# A nanobody on the loops of an N-acetyltransferase

The surface this nanobody covers is made mostly of loops, with a short stretch of helix, and offers a mixture of exposed backbone, polar groups and charges. It belongs to 2,3,4,5-tetrahydropyridine-2,6-dicarboxylate N-acetyltransferase from Cytophagales, of which the chain below may be one domain. All structures and outcomes here are computed, so a mutant is judged by its predicted interface and not by a measured affinity.

Target: MYIYGASGHGRVIIDLIESFEKIHGIFDDNPEKQEILGYPVLGAIPNHFIFKSSLFIAIGDNATRRRIALDLEDRVRFANIIHDSAIFSKRAYLGSGCVVMEGAIVKVNSTLGDQVIVNTGASIDHDCNIGDYVHIAPQATLCGGINVGEGSLIGANAIILPGVQIGKWCTVGAGSIVHQDIPDGHKWIGNKVMPQPVPMVVGK

Starting nanobody: QVQLVESGGGLVQAEGSLRLSCLVSGDISGIQMMGWYRQAPGKQREFVARIFGNGFINYADSVRGRFTISKDNSKKTLYLQMGSLQPEDTAVYYCRLRTYGSYWGQGTQVTVSS

Here is the predicted structure of the unmutated complex.
Amino acid sequence: MYIYGASGHGRVIIDLIESFEKIHGIFDDNPEKQEILGYPVLGAIPNHFIFKSSLFIAIGDNATRRRIALDLEDRVRFANIIHDSAIFSKRAYLGSGCVVMEGAIVKVNSTLGDQVIVNTGASIDHDCNIGDYVHIAPQATLCGGINVGEGSLIGANAIILPGVQIGKWCTVGAGSIVHQDIPDGHKWIGNKVMPQPVPMVVGK
Amino acid sequence: QVQLVESGGGLVQAEGSLRLSCLVSGDISGIQMMGWYRQAPGKQREFVARIFGNGFINYADSVRGRFTISKDNSKKTLYLQMGSLQPEDTAVYYCRLRTYGSYWGQGTQVTVSS
């Protein structure tokens, strides 16, 4: 497995997998990054680099992870990482490039798109549909029948009540209790829904 | 060994319709997701529509209400019914299959003239 990203999330991914996966190389665009957890950082991915193994994108920021995935998707297969302590139902479904961290739970009939982060101890109950490039932060709880649109961030320890529809490029603040739908490009702050800047995801 | 072969592309007038087909050959056990993607000249490949193993369907906003994804398991074929076609829909359309790996077809050209 190759890894892209040598920052905080990169440390988490390396620590998560190094006992079970061979790390063939770690890339980062920042030339100041020379080493991470005793592994050399190889710099940026060369334009004609030939991947001998799958790649995992260890970038926490959803828009940045999307940009990198779109740039590389025709050059390499993206790995999925499901930690042994996670519970992933045999009747749940996922795309490519996802991570399901320690103690996370994904229950029956739920779907994850591409490049989803289900962070430490997060819980996704039955019949949820999670869009591409979504981040479910640590200890967040999604009740049954929830949809989360592309690029949205569900903040740490947030609780999303049954049947709630969360749009694209939304932010749910940490510790929130969400009991109503959130339209695209909005955030949930202090029990209020308000517009937020949407990342530029068209083009490059 | 899995192979995907797209067909049904061609030249069509604006507001016209086309039906794309993707024939899947080989072992299709454990399907996680099947979908359609497209790449216009000078642009990155973009998501169009997908169907998960449980039947949940997802569309790009640009095609919602105009395109319909479906599958026929007996024929091992994925379909994309494209209606109300616009010049902006001009692209190479690719079929994708996700099992334990991710597989792409070679693409079929769709050209929409004004």

Numbering runs sequentially along each chain and follows no antibody scheme. At the outset, the binder's CDR1 meets target L94, CDR2 reaches Y93, N109, T111, L112, N129 and D132, and CDR3 engages G95, S96 and D114. The framework extends the footprint to target D71 and K168. Each mutant is built from, and compared with, the best design so far, called the working design.

## 1. R50K

R50K makes predicted binding weaker. Binder R50, in CDR2, forms a salt bridge with target D132. Lysine keeps that bridge and adds one to D114, so the contacts alone do not explain the loss. Arginine's flat guanidinium group may simply meet the carboxylate with better geometry.

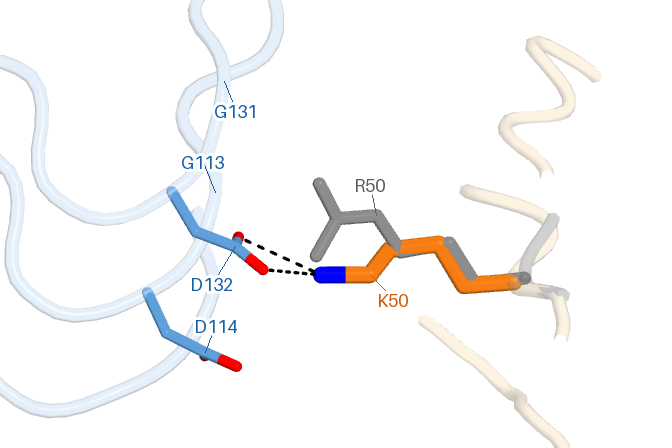
R50K near target D114 and D132, with the old side chain in gray, the new one in orange and target residues in blue. Here and below, any dashes link polar atoms that lie close in one sampled model; some don't hold up in repeat predictions, and the text doesn't count them.

## 2. I31L

As a variant of the working design, I31L is predicted to be a weaker binder. Isoleucine and leucine at this CDR1 position both only graze target Y93. The contacts offer no explanation, although moving the side chain's branch point could affect the loop's shape.

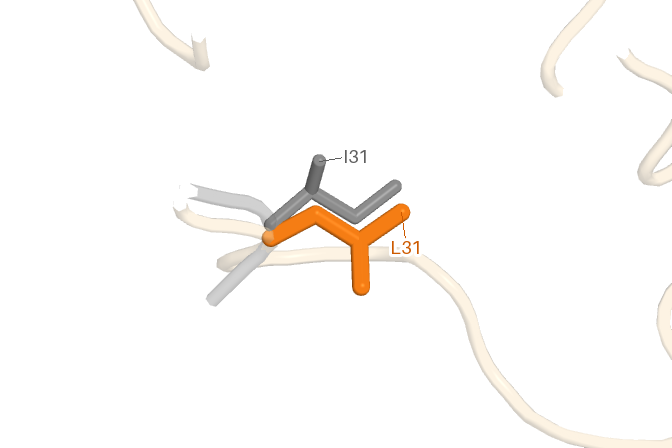
I31L, with no target residue close enough to be drawn.

## 3. S102W

S102W probably impairs binding severely, according to the prediction. Binder S102, in CDR3, lies at the limit of contact with target R77 and S96. With tryptophan there, the complex cannot be modelled reliably, which suggests too little room for an indole ring.

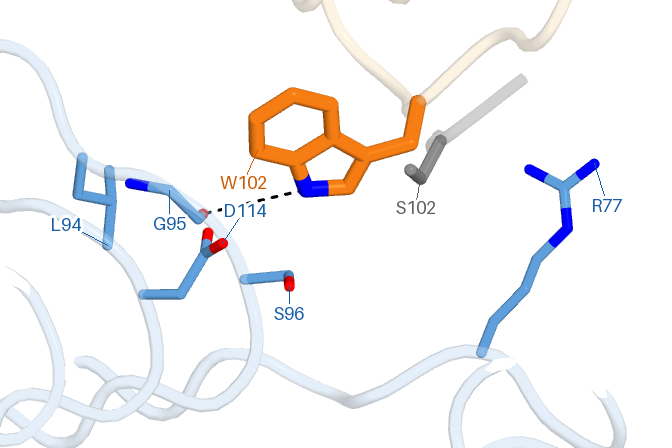
S102W among target R77, G95, S96 and D114.

## 4. S102T

With S102T, predicted binding goes up. Where serine merely brushes target S96, threonine makes a hydrogen bond to it, and binder Y37 gains another to target D114. Threonine keeps the hydroxyl and adds only a methyl group, which may hold that hydroxyl in a useful orientation. This mutant becomes the working design.

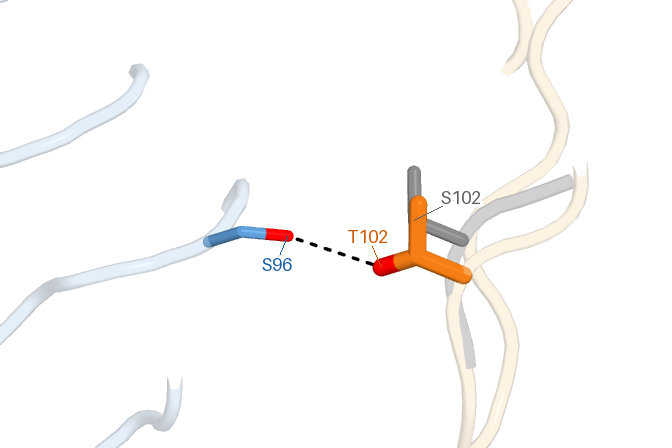
S102T beside target S96.

## 5. N54R

N54R makes predicted binding much weaker. Binder N54, in CDR2, rests against target Y93 and hydrogen-bonds to both the backbone and the side chain of N109. The arginine mutant has no dependable modelled position on the target. A short amide can both donate and accept hydrogen bonds, and a long cation is unlikely to reproduce that fit.

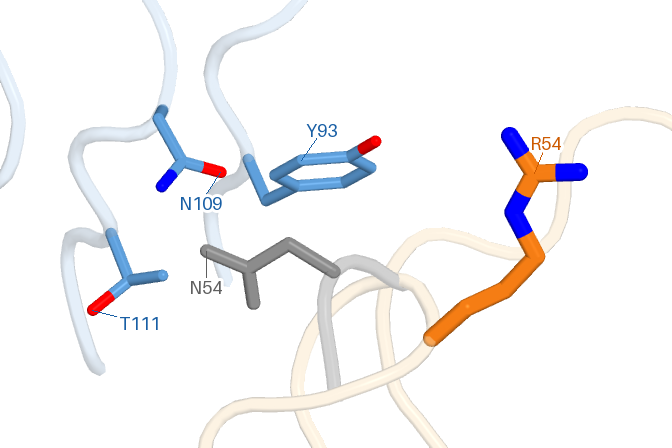
N54R laid onto the earlier design's pose, near target Y93, N109 and T111.

## 6. Q32R

Against the working design, Q32R is expected to be a far weaker binder. Binder Q32, in CDR1, lies against target Y93 and hydrogen-bonds to the backbone of L94. With arginine, the placement of the nanobody becomes uncertain. A backbone partner has little freedom to move, so the site may demand glutamine's particular reach and shape.

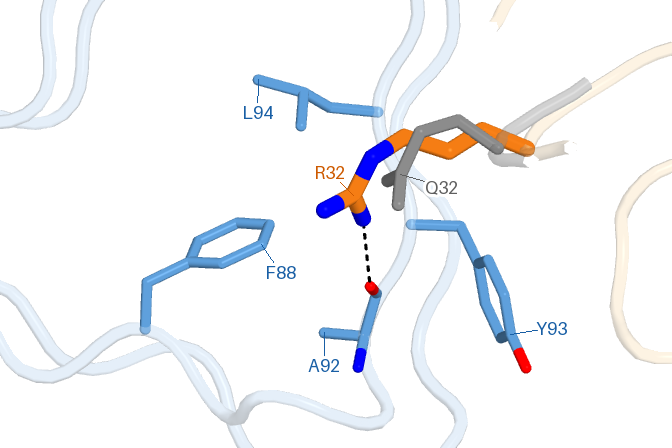
Q32R near target A92, Y93 and L94.

## 7. F56P

F56P probably impairs binding greatly, judging by the model. The ring of binder F56, in CDR2, covers target N129, whereas the proline mutant yields no trustworthy complex. Proline removes the aromatic surface and also constrains the backbone, and either effect could be responsible.

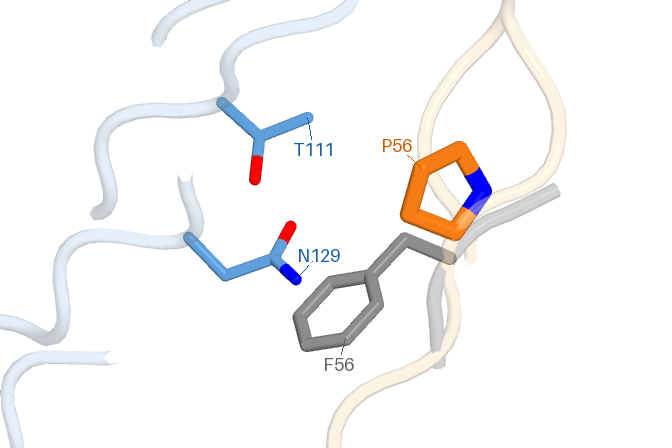
F56P beside target T111 and N129.

## 8. Q32Y

With Q32Y, predicted binding falls sharply. Tyrosine might seem a natural neighbor for target Y93, yet no reliable binding arrangement emerges. Like arginine, it is larger than glutamine and probably cannot preserve the hydrogen bond to the backbone of target L94.

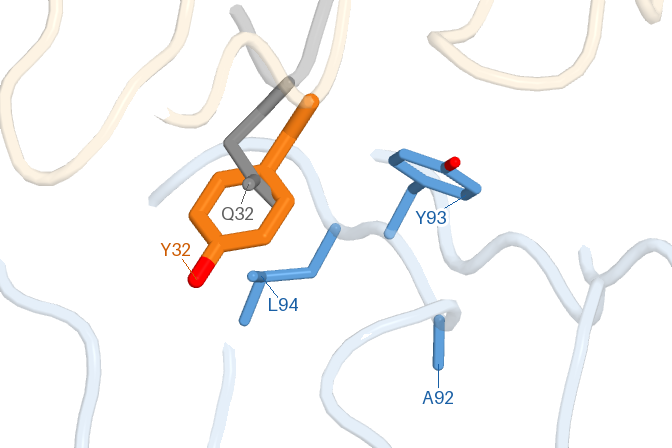
Q32Y near target A92, Y93 and L94.

## 9. F52Y

F52Y makes predicted binding much weaker. Binder F52, in CDR2, sits against target T111 and L112, and tyrosine does the same, so the contacts do not account for the drop. One possibility is that the added hydroxyl sheds water without finding a hydrogen-bond partner in return.

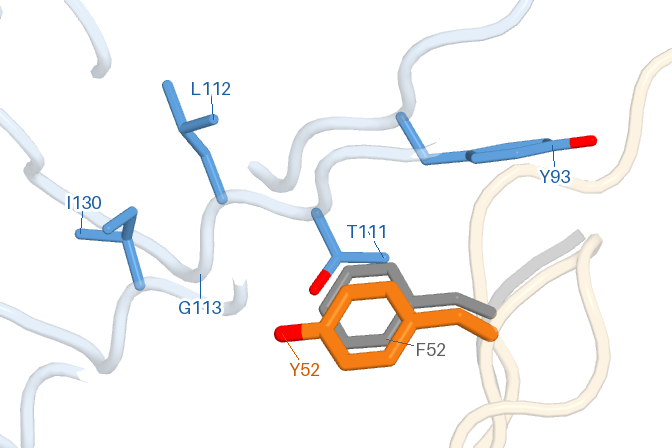
F52Y among target Y93, T111, L112, G113 and I130.

## 10. I31W

Relative to the working design, I31W is predicted to be a weaker binder. Even tryptophan makes only glancing contact with target Y93. Elsewhere, binder M33 settles against target G95, and binder Y37 loses its hydrogen bond to D114. These shifts give no clear cause, but the extra bulk adds no direct grip, and the working design keeps I31.

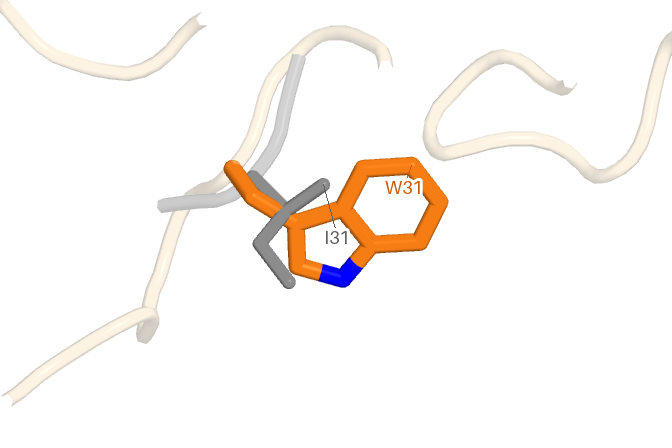
I31W, with no target residue near enough to appear.

## 11. G101D

G101D probably improves binding, the prediction indicates. Binder G101, in CDR3, has no lasting contact with the target, whereas aspartate forms a salt bridge with target R77. The new charge pair is the likely source of the gain, which comes even though binder Y37 loses its hydrogen bond to D114. The working design now carries S102T+G101D.

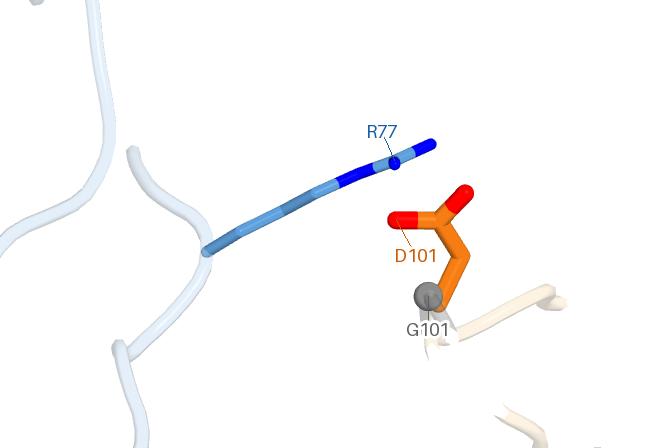
G101D beside target R77.

## 12. F52W+N58E

With F52W+N58E, predicted binding goes up. Binder F52 touches target T111 and L112, while tryptophan also reaches Y93, L94, G95 and G113, spanning two loop segments. Position 58, also in CDR2, makes no persistent contact as either asparagine or glutamate, and binder T102 loses its hydrogen bond to S96.

The broad indole surface is a plausible explanation, but neither mutation is tested alone, so the credit cannot be assigned. Both pass into the working design.

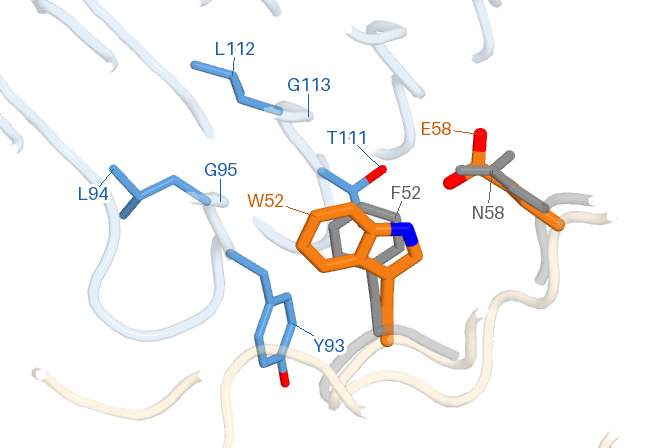
F52W+N58E, shown with target Y93, L94, G95, T111, L112 and G113.

## 13. W52L+R98Q

W52L+R98Q makes predicted binding weaker. Leucine retains only target T111 from the wide patch under tryptophan. In CDR3, glutamine still leans on target G95 but lacks the hydrogen bond that R98 makes to its backbone.

The neighbors adjust as well. Binder Q32 closes on target L94, binder N54 trades a hydrogen bond with N109 for one with N129 and touches T111, and binder R96 loses its bond to S96. Reduced packing and lost hydrogen bonds may both matter, and the two mutations cannot be separated.

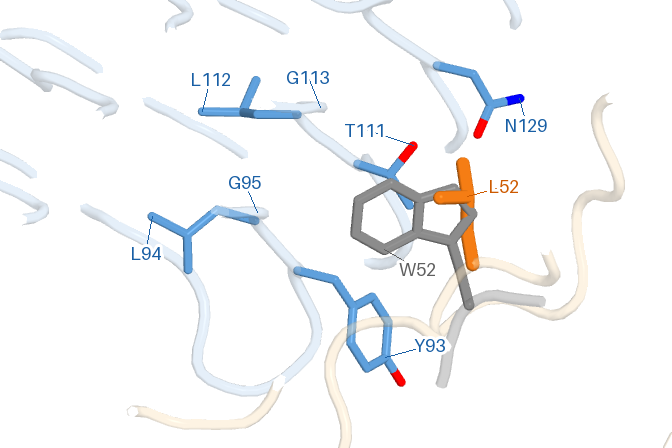
W52L near target Y93, L94, G95, T111, L112, G113 and N129.

## 14. R50N+R98Y

As a variant of the working design, R50N+R98Y is expected to be a far weaker binder. Binder R50 pairs with target D132 and R98 bonds to the backbone of G95, but without them the model finds no convincing complex. Asparagine cannot form a salt bridge, and tyrosine is a poor mimic of flexible arginine. Either change, or the combined loss of positive charge near an acidic surface, could be the cause.

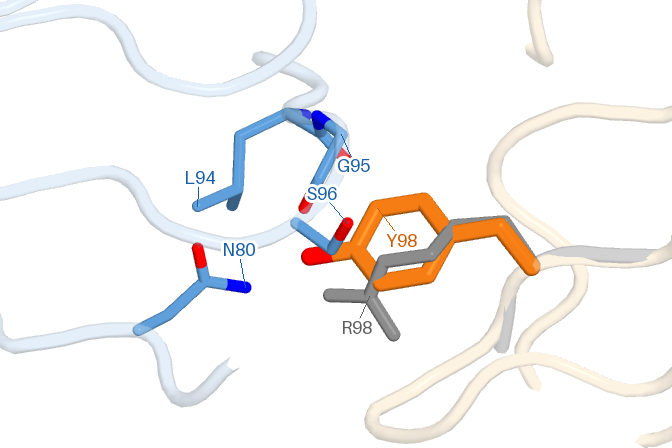
R98Y laid onto the earlier design's pose, near target N80, L94, G95 and S96.

## 15. Q32L+G53Y

Q32L+G53Y probably impairs binding heavily, by the computed ranking. Leucine has no polar group to replace the hydrogen bond from binder Q32 to the backbone of target L94. Binder G53, in CDR2, just skims target Y93, and a ring there could crowd the interface or strain the loop. The mutant cannot be placed with any certainty, and the blame may lie with either mutation or both.

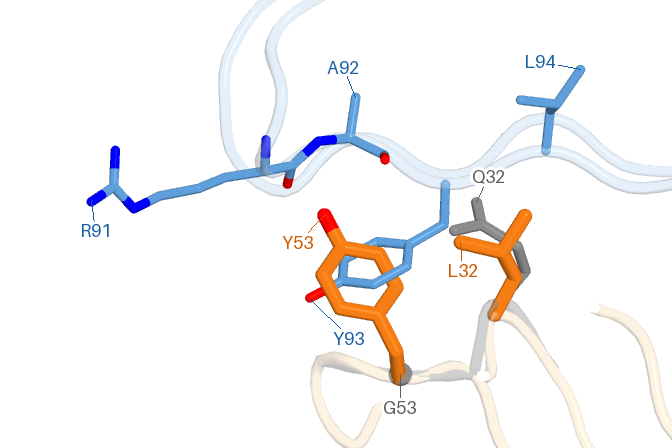
Q32L+G53Y laid onto the earlier design's pose, near target R91, A92, Y93 and L94.

## What the target wants from a binder

The best design overall is F52W+N58E+G101D+S102T. It is predicted to bind far better than the starting nanobody, and its interface is modelled with confidence.

Final nanobody: QVQLVESGGGLVQAEGSLRLSCLVSGDISGIQMMGWYRQAPGKQREFVARIWGNGFIEYADSVRGRFTISKDNSKKTLYLQMGSLQPEDTAVYYCRLRTYDTYWGQGTQVTVSS

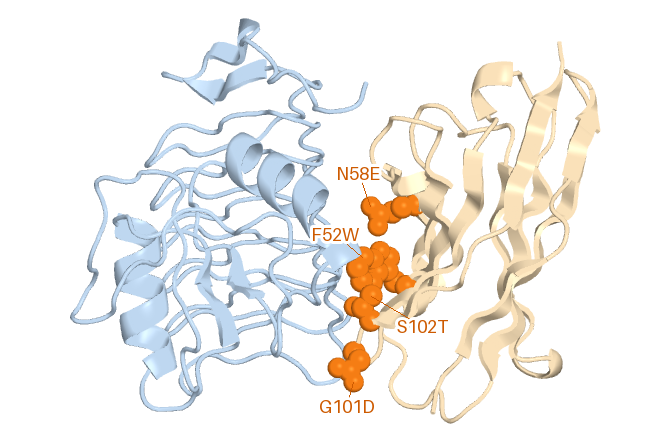
The final complex, with the target in pale blue, the binder in pale orange and side chains that differ from the start as orange spheres.

At the center, the predictions favor a broad, largely nonpolar ring at binder position 52, where tryptophan spans target Y93 to G95 and T111 to G113, although its benefit is seen only together with N58E. Around it they favor well-placed hydrogen-bonding groups: binder Q32 for the backbone of L94, N54 for N109, and R98 for the backbone of G95. Binder F56 adds an aromatic cover over N129.

The favored charges complement the target's. Binder R50 meets D132, R96 meets D114, and D101 meets R77. In the framework, R45 pairs with D74 and D61 with K168, despite the nearby D184, while Q44 engages L70 and D71. Position 102 suits the small, polar threonine, though its hydrogen bond to S96 does not persist in the final model.

The predictions argue against replacing the amides at 32 and 54, against proline at 56 and tryptophan at 102, and against leucine or tryptophan at 31. Even conservative exchanges, such as lysine at 50 or tyrosine at 52, are best avoided, since keeping a contact does not guarantee keeping the predicted strength of binding.